Changing a nanobody against a Chloroflexota DUF2344 domain-containing protein

Target, the DUF2344 domain-containing protein: MPSAVLCLWHPTHLRRPAPRQPRRNLEVPRSENPEAQGRSQSGGRGVRLRLTFAKQGALRYTGHLDVQRIWERTVRRAGLPLAYTHGFRPRPKIQLASALPLGFASRAEIVDVWLEEDLSPDEALRARLQENAPPGLEILRLERVDDRAPALQNQLRAAEYEVTLLDAPPEPELDRRVRAVLEAGSLPRTRRGKTYDLRPLIESLRLLPPDAQGRPRLAMRLAAREGATGRPDEVLAALSIPLHAARVERVGLIFEPQINTEEHG

Starting nanobody (numbered sequentially along the chain): QVQLQESGGGLVQSGGSLRLSCAASRNNSDIYIIGWYRQAPGNQRELVASISSKGTTLYVDSVKGRFTISRDIAENTVYLQMNSLNPEDTAVYYCKGSIYTSDRYEYYWGKGTQVTVSS

All structures and rankings here come from predictions of the interface, and no affinity was measured.

1. I33W+Y108F ranked far worse than the starting design. Ile33, in the binder's CDR1, had packed against the target's Ala78 and Arg128, while Tyr108 in CDR3 had no consistent contact. The variant could not be placed confidently on the target. Tryptophan may have been too bulky for that spot, though the two changes were not tested separately.

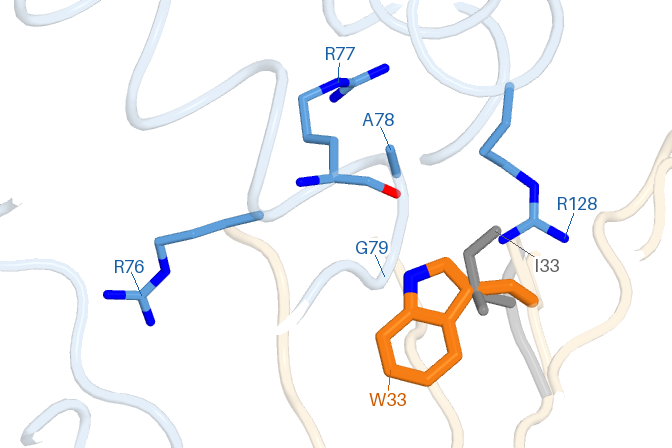
Overlay of I33W near target Ala78 and Arg128, with the old side chain in gray, the new one in orange and target residues in blue. Dashes in these pictures mark polar contacts in a single prediction; the discussion ignores those that don't recur across predictions.

2. I33V+Y107S ranked about level with the start and was not kept. The binder shifted, and the smaller Val33 rested on target Gly79 instead of Ala78 and Arg128. In CDR3, Tyr107 had hydrogen-bonded to target Arg76, whereas serine only brushed Leu26 and Glu27. Either those original contacts were dispensable or the effects offset each other.

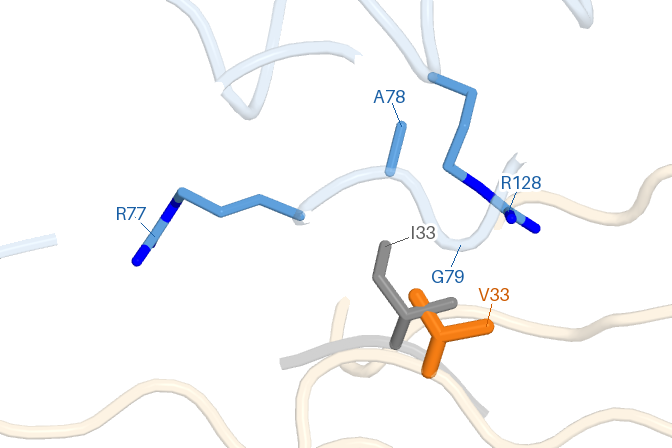
I33V beside target Ala78, Gly79 and Arg128.

3. I33L+Y100F ranked better and became the best design so far. Leu33 made only light contact with target Arg77, Ala78, Gly79 and Arg128, where isoleucine had packed more firmly. Phe100 in CDR3 lay against target Arg77 as tyrosine had, so that contact did not need the hydroxyl. The pose moved, and binder Ser52 stopped packing on Arg128. These contacts offered no clear explanation for the gain, which belonged to the pair.

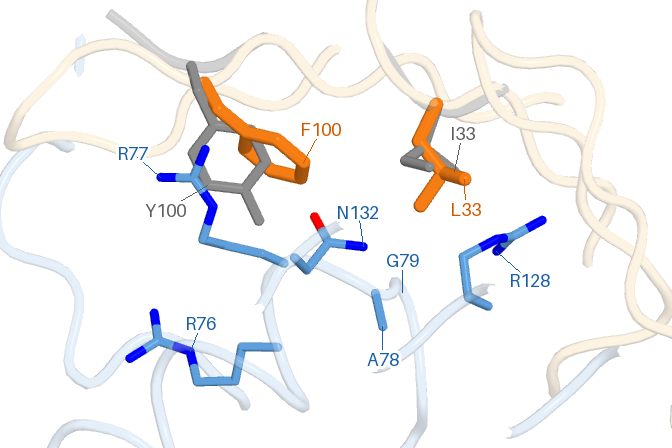
Overlay of I33L+Y100F with target Arg77, Ala78, Gly79 and Arg128.

4. With Y32V, the design ranked far worse than the best so far. Tyr32 in CDR1 had both packed against and hydrogen-bonded to Glu131 and Asn132 on a target helix. Valine is much shorter and has no polar group, so it probably could do neither job, and the prediction found no reliable placement.

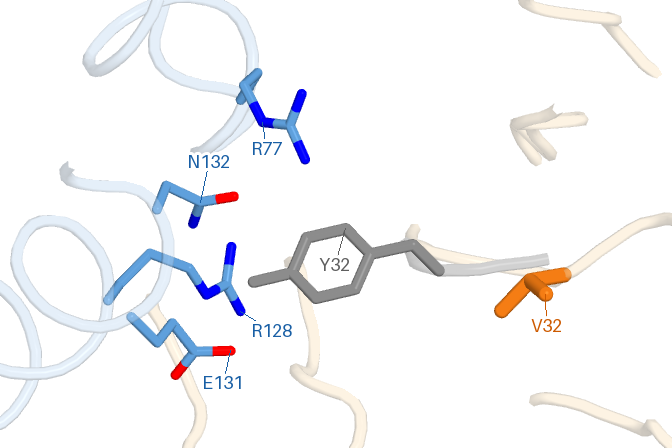
Overlay of Y32V near target Glu131 and Asn132.

5. K96L+Y105V also ranked far worse. Both CDR3 residues had been peripheral, with Lys96 grazing target Glu27 and Tyr105 grazing Pro19, Arg20 and Arg76. The variant had no dependable pose, which such faint contacts did not explain. Purely hydrophobic side chains may have suited these charged surroundings poorly, or altered the loop's shape.

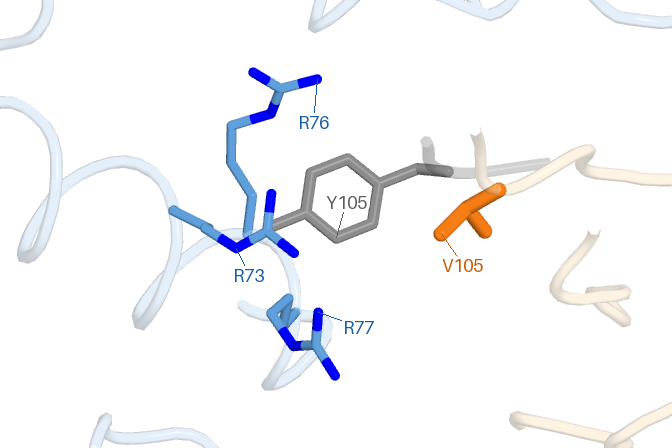
Overlay of Y105V near target Arg73, Arg76 and Arg77.

6. Y32R+I51T ranked far below the best design so far. It removed the binder's tyrosine from target Glu131 and Asn132 and changed Ile51 in CDR2, which had only just reached target Arg128. Arginine could in principle pair with Glu131, but no convincing complex emerged. Losing the ring was the likelier cause, given variant 4, although I51T may have contributed.

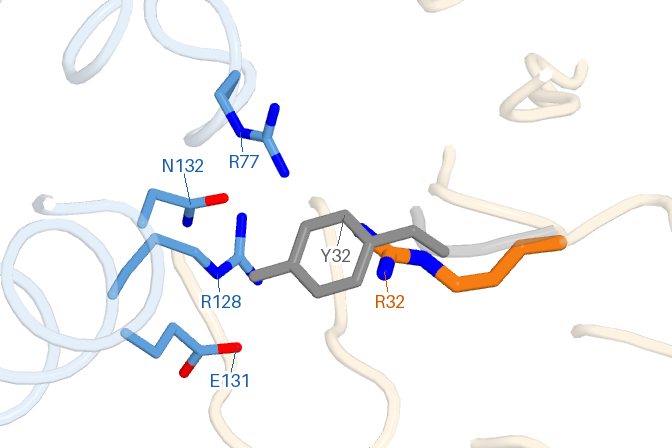
Overlay of Y32R near target Arg128, Glu131 and Asn132.

7. D30R ranked far worse. Asp30 in CDR1 had no stable contact with the target, yet replacing it left the binder without a confident position. No lost contact accounted for this. One possibility is that turning a negative charge positive disfavored the approach to an arginine-rich site.

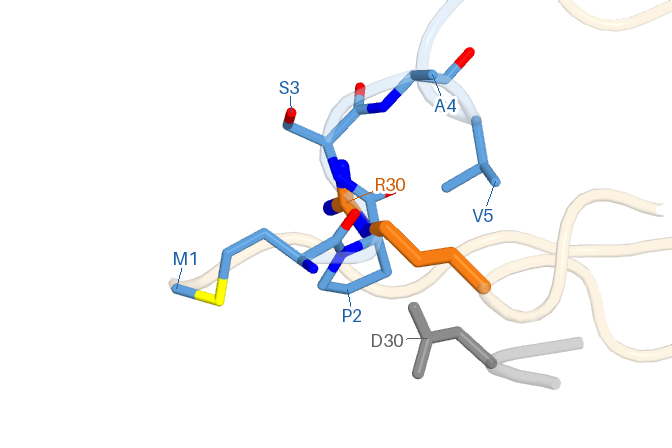
Overlay of D30R with target residues Met1 to Val5.

8. L58F+K96R ranked far worse as well. Leu58 in CDR2 had nestled against Ala124, Leu125 and Arg128 of the target. The variant docked differently, with Phe58 on target Tyr61, Leu102 and Gly103, and Arg96 skimming target Ala58 rather than Glu27. The ring may not have fitted where leucine did, but the accompanying change left that uncertain.

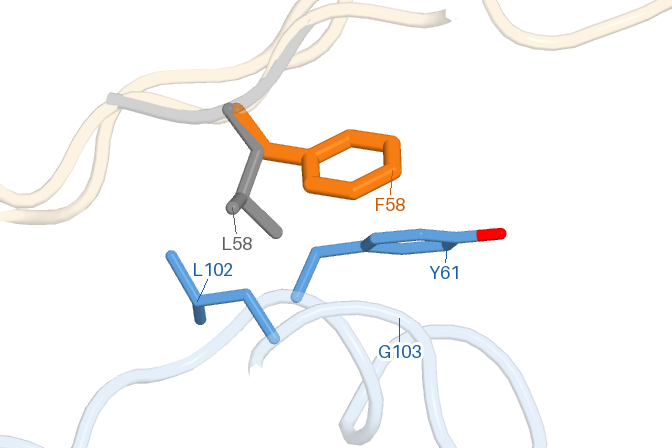
Overlay of L58F with target Tyr61, Leu102 and Gly103.

9. Y32F+S102Y ranked worse. Without the hydroxyl, Phe32 lost the hydrogen bonds to target Glu131 and Asn132 and only grazed Arg77 and Asn132. CDR3 position 102 made no lasting contact as either residue. As the pose shifted, binder Arg45 came to rest on target Pro34, and binder Asp61 lost its backbone hydrogen bond to target Asp118. The smaller drop than with valine or arginine suggested that the ring did part of Tyr32's job, though S102Y clouded the comparison.

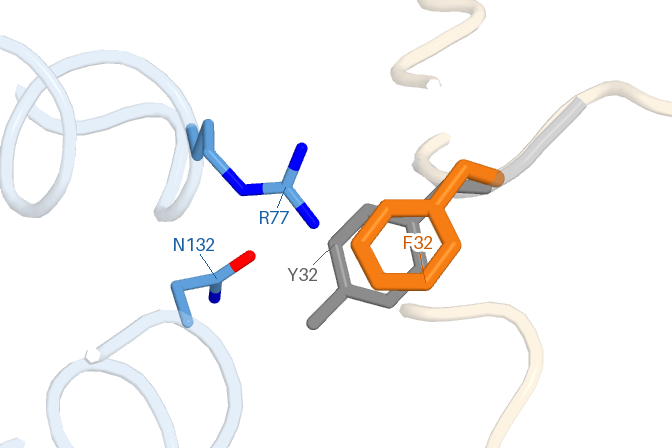
Overlay of Y32F beside target Arg77 and Asn132.

10. Y107L ranked worse than the best design so far. The binder's Tyr107 no longer had a regular target partner in that design, and leucine made just a glancing contact with target Glu27 in a shifted pose. The contacts did not explain the decline.

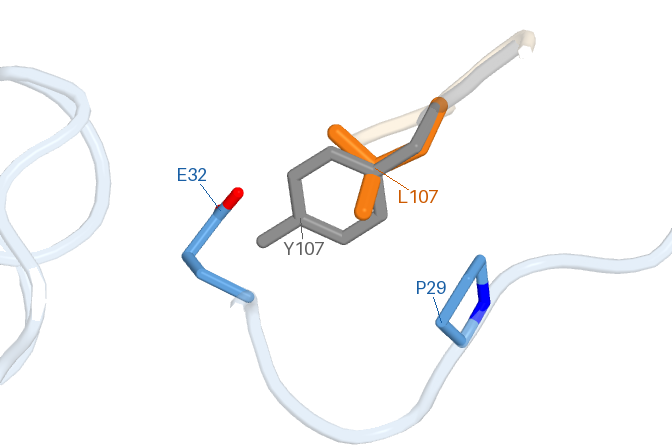
Overlay of Y107L near target Pro29 and Glu32.

11. Y105E ranked far better and was carried forward with Leu33 and Phe100. The binder's tyrosine had only skimmed target Pro19, Arg20 and Arg76. Glutamate formed salt bridges with both Arg76 and Arg77 and packed against Arg77. Two neighboring arginines are natural partners for a carboxylate, which probably explains the gain and why the uncharged valine in variant 5 offered nothing similar. The pose also adjusted, bringing binder Thr56 against target Ala127 and easing the like-charge contact between binder Asp61 and target Asp118.

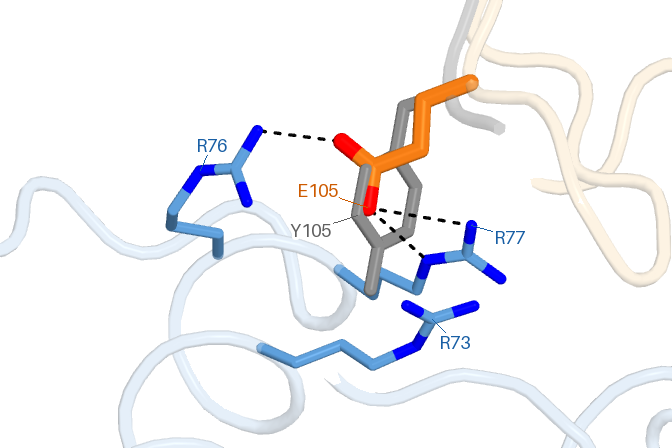
Overlay of Y105E with target Arg73, Arg76 and Arg77.

12. L33I, which restored the original residue, ranked far worse than the new best. Isoleucine again packed on target Ala78 and Arg128, which leucine had touched lightly, and the binder's Phe100 and Tyr107 gained contacts with target Arg76. In the shifted pose, however, binder Tyr32 lost its hold on Glu131, Thr56 left Ala127, and Asp61 again sat close to the like-charged Asp118. This isolated leucine's advantage, at least alongside Phe100 and Glu105. Its shape apparently let the rest of the binder seat better, which mattered more than tight local packing.

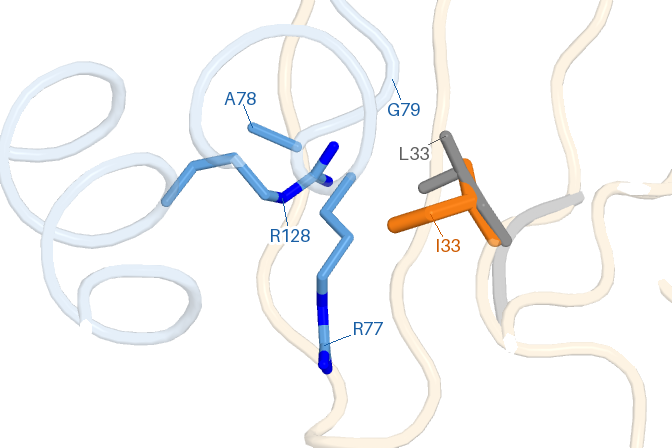
Overlay of L33I with target Ala78, Gly79 and Arg128.

13. Y32N+F100I ranked far worse. Asn32 kept none of tyrosine's steady contacts with target Glu131 and Asn132, presumably because it was too short, while Ile100 still packed on target Arg77. The binder moved so that its Leu33 pressed on Arg128 and its Asp61 came near the charge of Asp118, and its Thr56, Val60 and Asp61 all lost packing. Position 32 was the stronger suspect, but F100I was never tested alone.

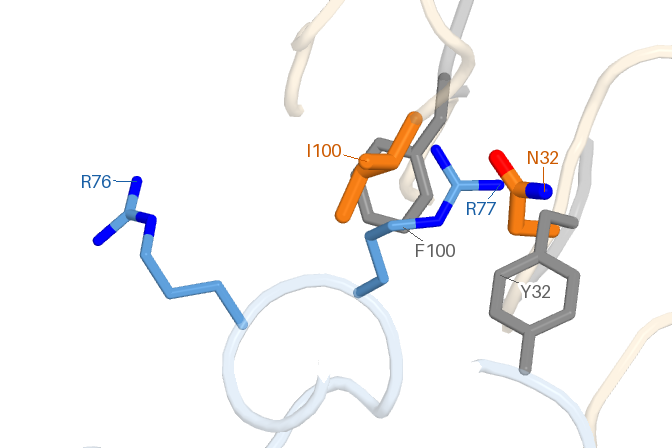
Overlay of Y32N+F100I with target Arg76 and Arg77.

14. For L58Y, the ranking was far worse. The binder's Leu58 had sat among target Leu80, Ala124, Leu125 and Arg128, and tyrosine there gave no trustworthy pose. This single change supported the idea from variant 8 that the largely nonpolar patch had no room for an aromatic ring.

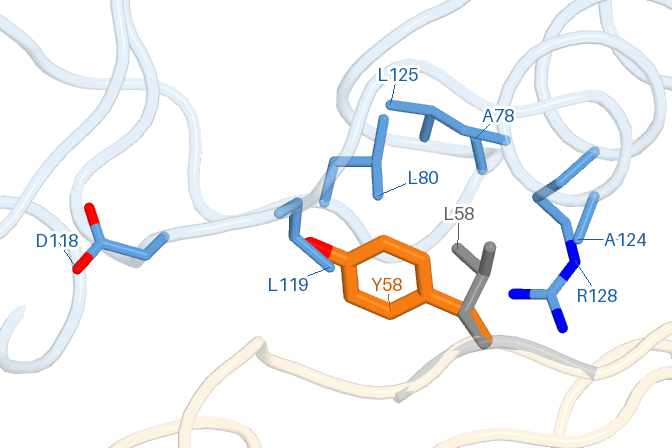
Overlay of L58Y among target Leu80, Ala124, Leu125 and Arg128.

15. L58S+S102E ranked far worse, and the binder could not be positioned with confidence. Serine was probably too small and polar to replace leucine on the same target patch. Ser102 had lightly touched target Arg73, so glutamate was a plausible charge match, but any effect it had could not be separated from the loss of Leu58.

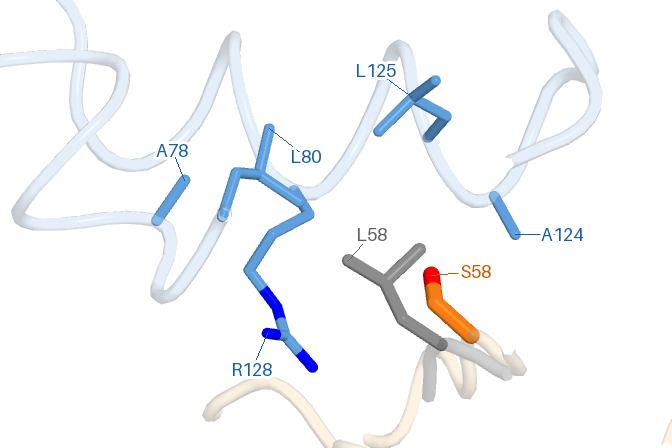
Overlay of L58S among target Leu80, Ala124, Leu125 and Arg128.

The best design overall was variant 11, carrying I33L+Y100F+Y105E. It ranked far better than the start and had a confidently predicted interface.

Final nanobody: QVQLQESGGGLVQSGGSLRLSCAASRNNSDIYLIGWYRQAPGNQRELVASISSKGTTLYVDSVKGRFTISRDIAENTVYLQMNSLNPEDTAVYYCKGSIFTSDREEYYWGKGTQVTVSS

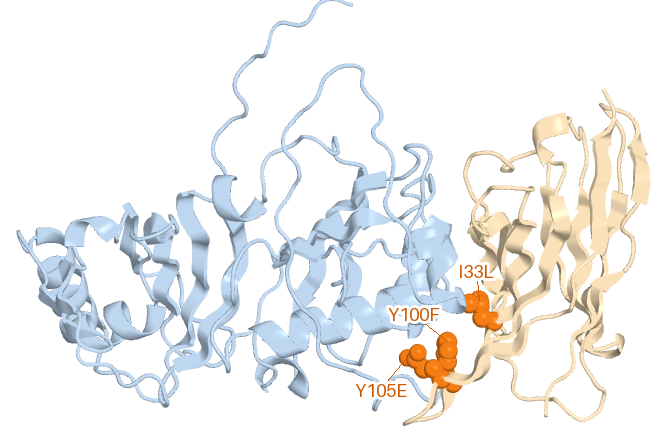
The whole final complex, with the target in pale blue, the binder in pale orange and the side chains changed by I33L+Y100F+Y105E as orange spheres.

For this target, the predictions favor a negative charge at binder position 105, facing Arg76 and Arg77, with a hydrophobic side chain such as Phe100 lying on Arg77. They favor tyrosine at binder position 32, supplying both a ring and a hydroxyl to Glu131 and Asn132. Leucine is preferred at 58, where it fits the target's Leu80, Ala124 and Leu125 patch, and at 33, where it seems to help the whole binder seat.

The modelled interface also rests on binder residues that were never varied. Ser50, Ser52 and Thr56 in CDR2 hydrogen-bond to target Arg128 or Glu131. In the framework, Asp61 bonds to target Asp118 and Ser120 and forms a salt bridge with Arg144, while Lys64 pairs with Asp122.

The predictions argue against replacing the binder's Tyr32, putting aromatic or small polar residues at 58, or returning to isoleucine at 33. Positions with little or no contact deserve caution too, since D30R and Y107L each lowered the ranking on their own.